Side-chain swaps in a nanobody against a probable nicotinate-nucleotide adenylyltransferase

The target, a probable nicotinate-nucleotide adenylyltransferase from Actinomycetota: MHIDKNLTRIGIFGGTFDPIHVGHLVAAVNAKAQARLDKVLMVVANVPWQKEGTRALTEATTRYEIVKAAIAGVEGLEASDMEIRRGGQSYTIDTVREVARQYPNSELFLVVGADAAGGLDTWERSETLSEMVSLIIVNRPGTRIDASIKRYWRTDFVEIPALDVSSTDIRARVRDGRPLDFLLSRETIDYIARSGIYRNS

The starting nanobody, numbered sequentially: EVQLVESGGGVVQPGRSLRLSCAASGFTVSDYDMHWVRQAPGKGLEWIGNIGAGGRTNYNPSLKSLVTISRDDSTNTLYLQMNSLRAEDTAIYYCARDTLFEEGSFYWGKGTLVTVSS

Predicted starting complex, target first:
Amino acid sequence: MHIDKNLTRIGIFGGTFDPIHVGHLVAAVNAKAQARLDKVLMVVANVPWQKEGTRALTEATTRYEIVKAAIAGVEGLEASDMEIRRGGQSYTIDTVREVARQYPNSELFLVVGADAAGGLDTWERSETLSEMVSLIIVNRPGTRIDASIKRYWRTDFVEIPALDVSSTDIRARVRDGRPLDFLLSRETIDYIARSGIYRNS
Amino acid sequence: EVQLVESGGGVVQPGRSLRLSCAASGFTVSDYDMHWVRQAPGKGLEWIGNIGAGGRTNYNPSLKSLVTISRDDSTNTLYLQMNSLRAEDTAIYYCARDTLFEEGSFYWGKGTLVTVSS
């Protein structure tokens, strides 16, 4: 038996998800497949910092319910409300520690976009974090990655198709009645229609 | 090193137009969702609009008829055109870069002050 084949491989994919869209879903499923993860936890941020002025942040529990609906039936993806239950501002080190407690016989991976990877040295307790997790950097064509990140982090790279989709664009589409098909899961579209969220944002 | 430097602010009379620039370095603006945000004295931040990697724009509905966001990829520069300026448009204007997956985690520029006074 080769070592490490028996460890559960768990990805942690944190985000605001207001709402979750095809860009997030494609990143998560490709990270799972290409990095051979057994599970990807889609961890919904409790109180992300938000500076859009007139935009109210959707309640954390609503964002969590949408993520649950969007990934329902997708093998290996699981929504997590652990940051919501913990309360306060969401810090990655606290989330990783909680996952490590829940899955003590696992190898942990932090799933991040290539654009966020360049600032990892500035994250709260980044040295401790680099000891606890490996990185999965999801790269879209045309995004450059600083090779020096491998000096301090165990790192896997995952390439995905370039998708120009953002939650800001999705919320604007809801506001003005443009189609959402294939930008969101059917379940997310149905939830937005039933709840009426984003109509005034 | 990622940098965003706004310029073009200053004192302008009501009713006039003004174009602000945001010079970016350390990344390619057309790869990111870019935003304009303003903060009037003693007030909170107000979102003006964005331009996505593919060039699609979205605007704050209260400002939509008064502003236009554009970008020049050859100079790596973002623009905000403002028309029919009023005293209430006095603010510090920031450009900001959003992230692709952890949306809402902006990288902010230094800001440029626009004062609209008669």

All structures and outcomes here are a model's predictions, plausible but untested by experiment.

1. Problem: The binder's G54 backbone hydrogen-bonds to target D164, and its G104 grazes target W49. What do G54K and G104T do? Solution: They are expected to hurt badly. No reliable pose emerges to show which swap is responsible.

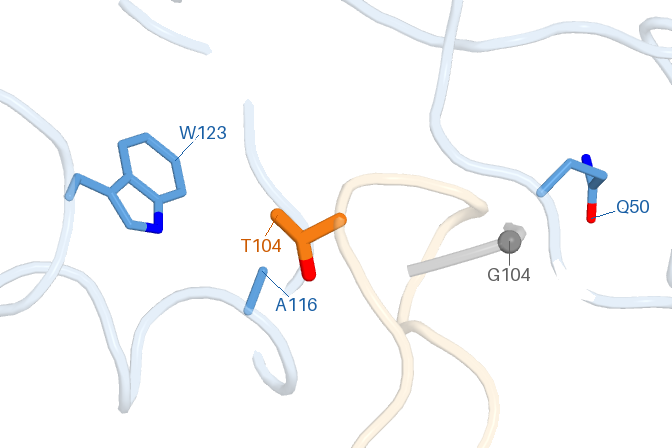
G104T overlaid on the parent pose near target Q50, A116 and W123, with the old residue gray, the new orange and the target blue. Each close-up shows one of several predicted models, with close polar atoms joined by dashes; a bond that most other predictions lack is treated as absent in the text.

2. Problem: The binder's A53 backbone bonds to target D164, while its F101 nestles among target F13, A27, V138 and I160. How do A53K and F101Q fare? Solution: The pair is predicted to diminish binding sharply. Placement is uncertain, but a polar amide probably suits that greasy pocket poorly.

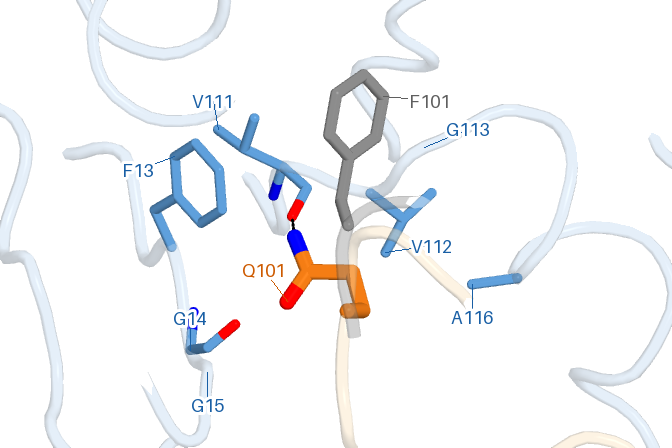
F101Q near target F13, V112 and G113.

3. Problem: Binder E102, in CDR3, lightly brushes target G14, V112 and A116. What if E102F accompanies A53H, beside target D164? Solution: This variant is expected to hurt greatly. Without a dependable pose, the cause stays open.

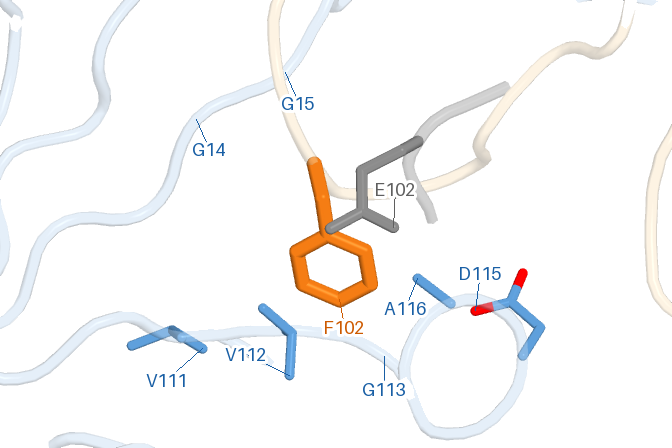
E102F near target G14, V112 and A116.

4. Problem: Binder Y32, in CDR1, rests against target D115. What follows from Y32T plus F101L at the pocket? Solution: Predicted binding diminishes steeply, and the geometry is unresolved. Leucine may underfill the pocket, though losing the tyrosine could also matter.

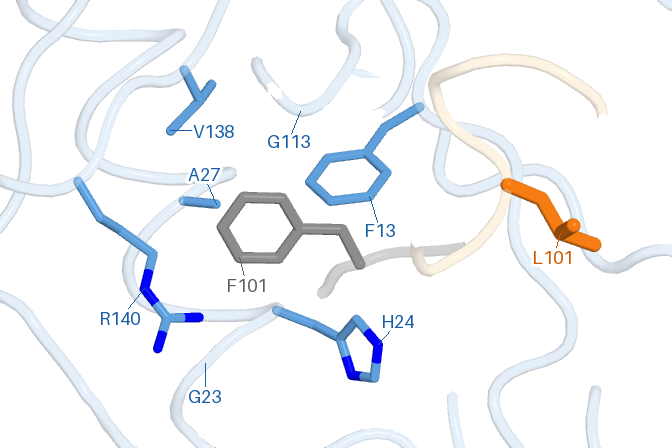
F101L overlaid on the parent pose near target F13, A27 and V138.

5. Problem: In the binder's CDR2, G54 bonds to target D164 and N58 leans on target A172. Do G54Y and N58L help or hurt? Solution: They are expected to hurt severely. The model cannot place this variant reliably, so contacts offer no explanation.

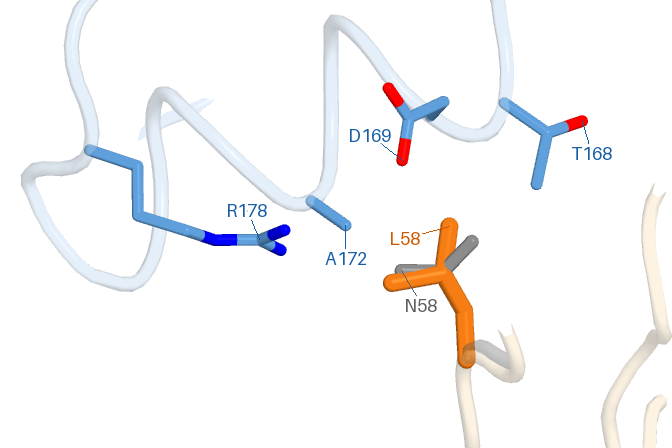
N58L overlaid on the parent pose near target T168 and A172.

6. Problem: Binder Y32 and L100 both touch target D115; L100 also bonds to it through the backbone and meets target R140. What about Y32H with L100N? Solution: Together they are predicted to diminish binding greatly. The pose is doubtful, but lost nonpolar surface may contribute.

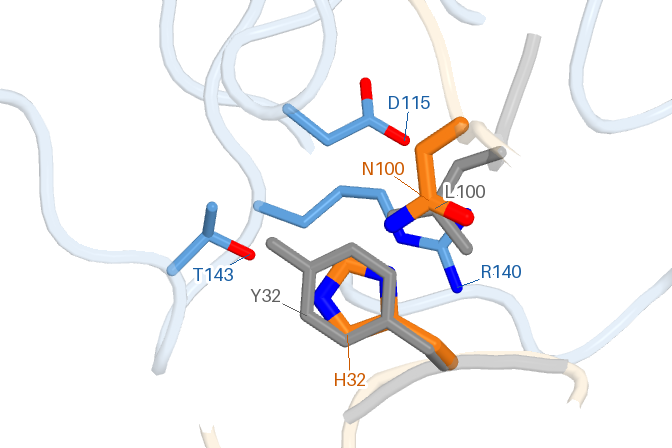
L100N and Y32H overlaid on the parent pose near target D115 and R140.

7. Problem: Binder R56 forms a salt bridge with target D169, close to the target's positive R173 and R178. How does R56K fare alongside the pocket swap F101N? Solution: The variant is expected to hurt. No trustworthy structure results, though a small polar residue again seems ill suited to the pocket.

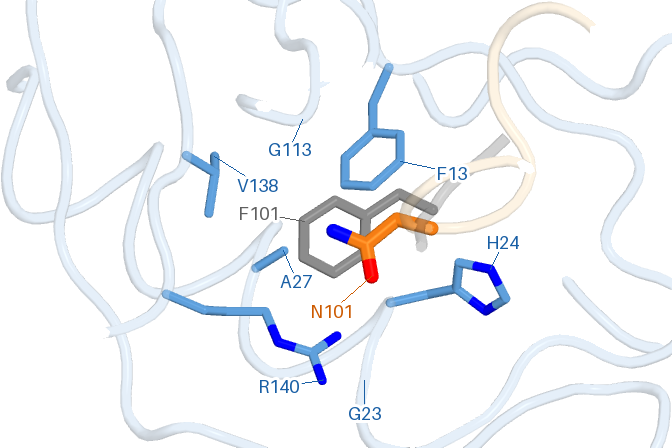
F101N overlaid on the parent pose near target F13, A27 and V138.

8. Problem: Binder G55 and D98 only skim target D164 and D115, respectively. What do G55K and D98N change? Solution: Predicted binding diminishes drastically, with no settled pose. Such faint original contacts do not explain the loss.

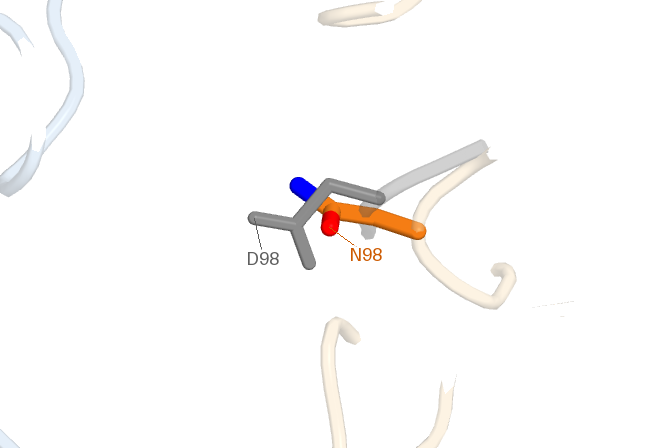
D98N overlaid on the parent pose, with no target residue close enough to draw.

9. Problem: Binder A53 makes a backbone bond to target D164, and binder N58 touches target A172. What comes of A53I with N58E? Solution: They are predicted to boost binding greatly, and this becomes the parent sequence. In a shifted pose, I53 lies against target D164, while E58 touches target T168 and forms salt bridges with R171 and R175. Binder D33 gains a hydrogen bond to target T168, while binder G54 and R56 lose their bonds to target D164 and D169. Matching a positive helix face with an acid probably helps, although neither swap is tested alone.

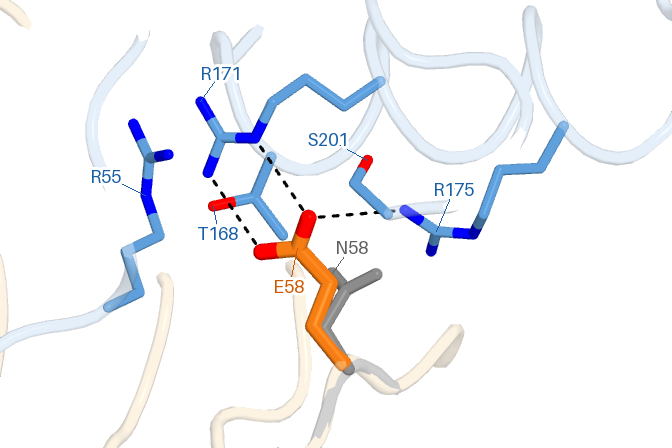
N58E near target T168, R171 and R175, with the old binder overlaid on the new pose.

10. Problem: Binder T99 now contacts target D115 and A116, and binder E102 bonds to the target's G113 backbone near the like-charged D115. How do T99V and E102M perform? Solution: They are expected to hurt considerably. The pose moves, V99 has no lasting contact, and M102 settles against target F13, V111 and V112. Nonpolar packing apparently cannot replace what the polar groups provide.

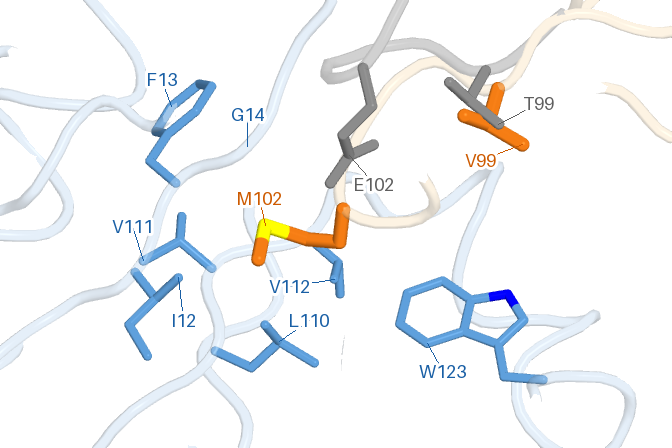
E102M and T99V near target F13, V111 and V112, with the old binder overlaid on the new pose.

11. Problem: Binder E58 pairs with target R171 and R175, and binder E103 with target R55 and R171. What happens with E58W and E103S? Solution: These swaps are predicted to diminish binding sharply. New contacts are uncertain, but removing acids that face an arginine cluster is a plausible cause.

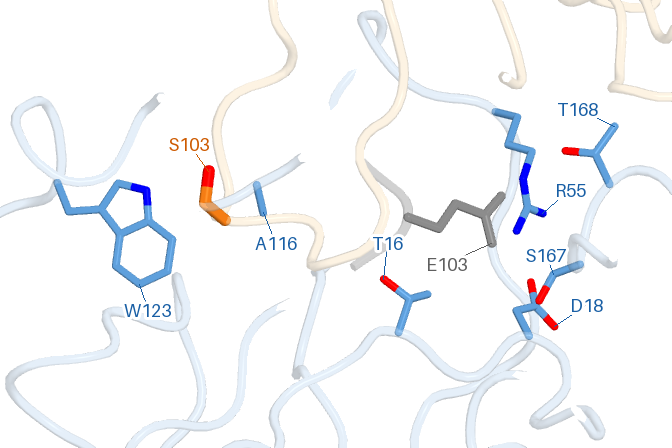
E103S overlaid on the parent pose near target T16, R55 and S167.

12. Problem: The binder's T57 backbone bonds to target R175, also a partner of binder E58. What does T57E do together with E58W? Solution: The combination is expected to hurt badly and yields no credible pose. A neighboring acid may be unable to stand in for E58.

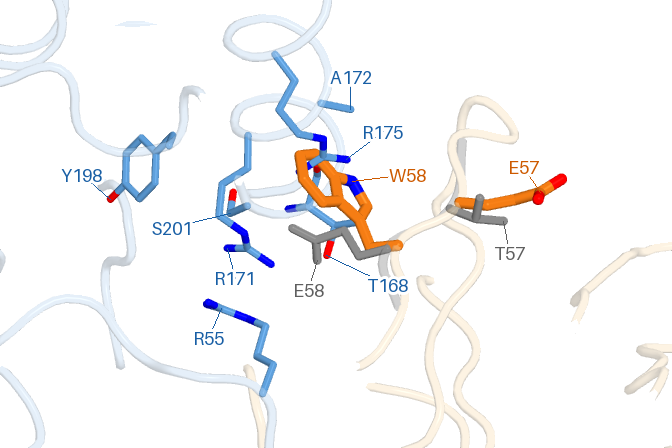
E58W and T57E overlaid on the parent pose near target R171 and R175.

13. Problem: Binder R56 touches target A172 and pairs with D176 near R178, while binder E102 bonds to target G113. How do R56F and E102V compare? Solution: Predicted binding diminishes. The pose shifts, with F56 against target A172 and R178 and V102 scarcely reaching target G14. Losing the glutamate's hydrogen bond may outweigh any benefit from the ring.

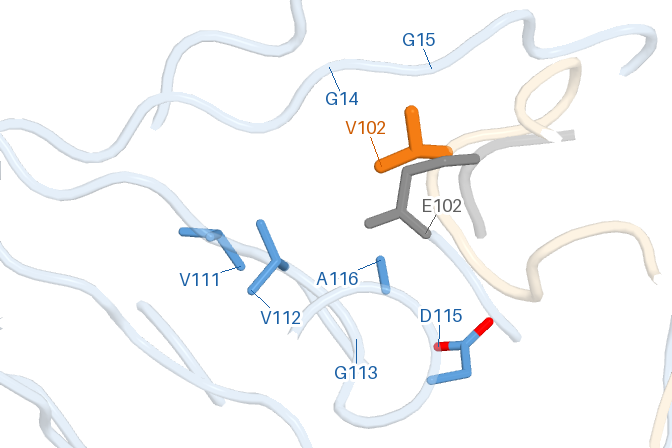
E102V near target G14, V112 and G113.

14. Problem: Binder L100 touches target R140 and makes a backbone bond to D115. What results from L100E plus E102M, beside target G113? Solution: They are expected to hurt greatly, leaving the pose undetermined. Methionine cannot keep the glutamate's hydrogen bond, and E100 might repel target D115.

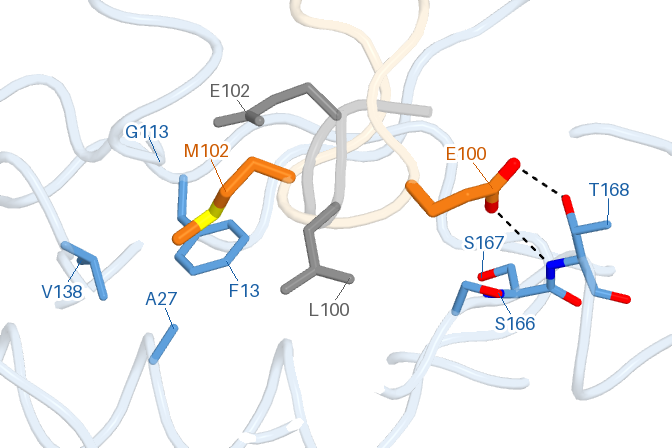
E102M and L100E with target F13, G113 and S167.

15. Problem: Binder R56 sits by target A172, D176 and R178, and binder L100 by target D115 and R140. What of R56Y with L100M? Solution: Predicted binding is about unchanged, so the parent sequence stays. Y56 rests on target A172 and R178, while M100 keeps the backbone bond but loses contact with target R140. Gains and losses may cancel.

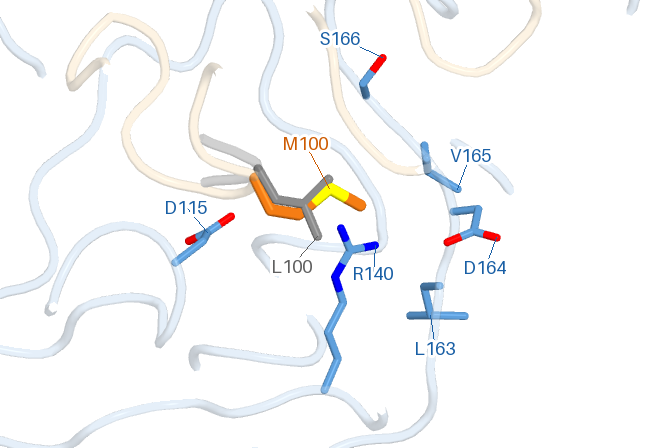
L100M near target D115 and R140.

16. Problem: Binder D98 has no persistent target contact. What if D98E accompanies R56Y, beside target R178? Solution: This variant is expected to help and becomes the parent sequence. Y56 lies against target A172 and R178 and hydrogen-bonds to the latter, while E98 merely grazes target D115. The binder's I53 and G54 backbones gain bonds to target D169. Replacing repulsion between arginines with a hydrogen bond plausibly helps, though D98E may contribute.

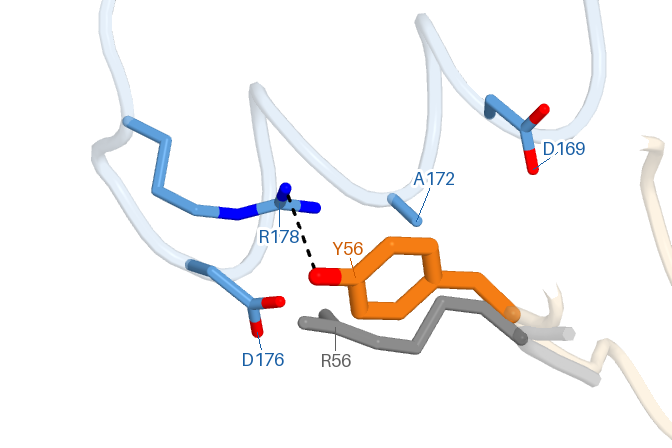
R56Y near target D169, A172, D176 and R178.

17. Problem: Binder E102 bonds to target T16 and G113 and touches V112, while binder F106 lies against target Q50 and T54. What do E102Q and F106D bring? Solution: No clear change in binding is predicted, and neither is kept. Q102 bonds to the backbones of target G14, V111 and G113, whereas D106 only brushes target Q50 and D115. A neutral amide near D115 may offset the lost aromatic packing.

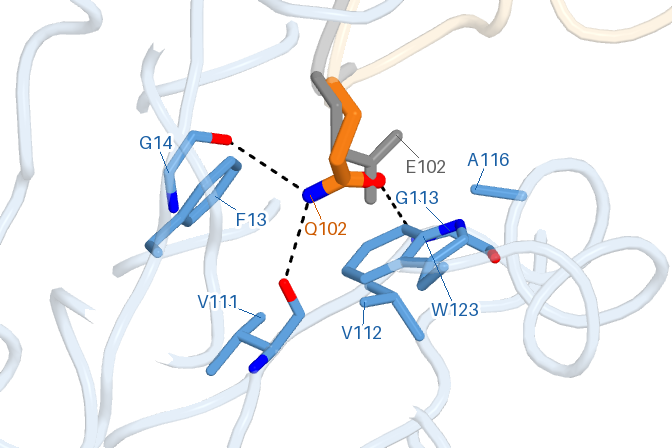
E102Q near target G14, V111 and G113.

18. Problem: Binder D31 pairs with target R140 but lies near the acidic D164, and the binder's G54 backbone bonds to target D169. How do D31G and G54Q fare? Solution: They are predicted to boost binding, and both are kept. G31 bonds to target R140 through its backbone. Q54 retains the bond to target D169, rests against it and hydrogen-bonds to the D164 backbone. Less repulsion and added contact probably outweigh binder E58's lost salt bridge to target R175.

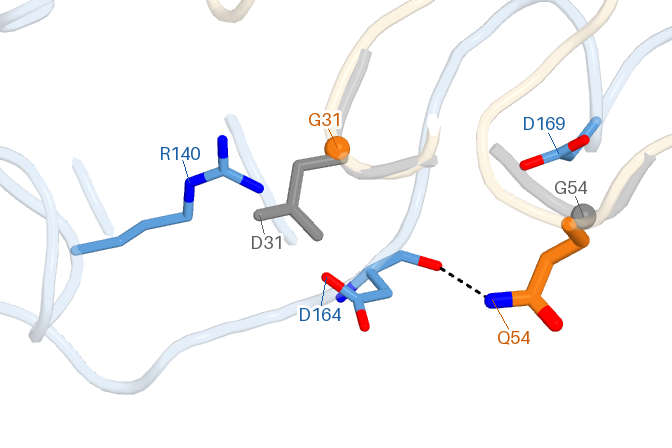
G54Q and D31G near target R140, D164 and D169.

The best variant overall carries D31G, A53I, G54Q, R56Y, N58E and D98E, and is predicted to bind far better than the start: EVQLVESGGGVVQPGRSLRLSCAASGFTVSGYDMHWVRQAPGKGLEWIGNIGIQGYTEYNPSLKSLVTISRDDSTNTLYLQMNSLRAEDTAIYYCARETLFEEGSFYWGKGTLVTVSS

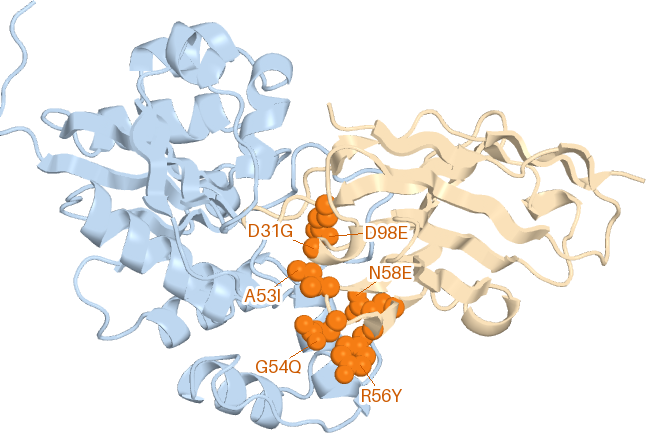
The final complex, with the target pale blue, the binder pale orange and side chains that differ from the start as orange spheres.

For this target, the predictions favor a binder CDR3 with phenylalanine at 101, filling the pocket of target F13, A27, V138 and I160. Around it they favor leucine or methionine at 100, glutamate or glutamine at 102 to bond with the target's backbone, and glutamate at 103 for polar contacts. In CDR2 they favor isoleucine at 53 and glutamine at 54 beside target D164 and D169, tyrosine at 56 against target R178, and glutamate at 58 facing target R171. In CDR1, glycine at 31 reaches target R140 without putting an acid near D164.

The predictions disfavor smaller or polar residues at binder position 101, nonpolar ones at 58 or 102, and lysine at 53 to 55 despite the nearby target acids. Because every variant pairs two swaps, each preference for a single position remains an inference.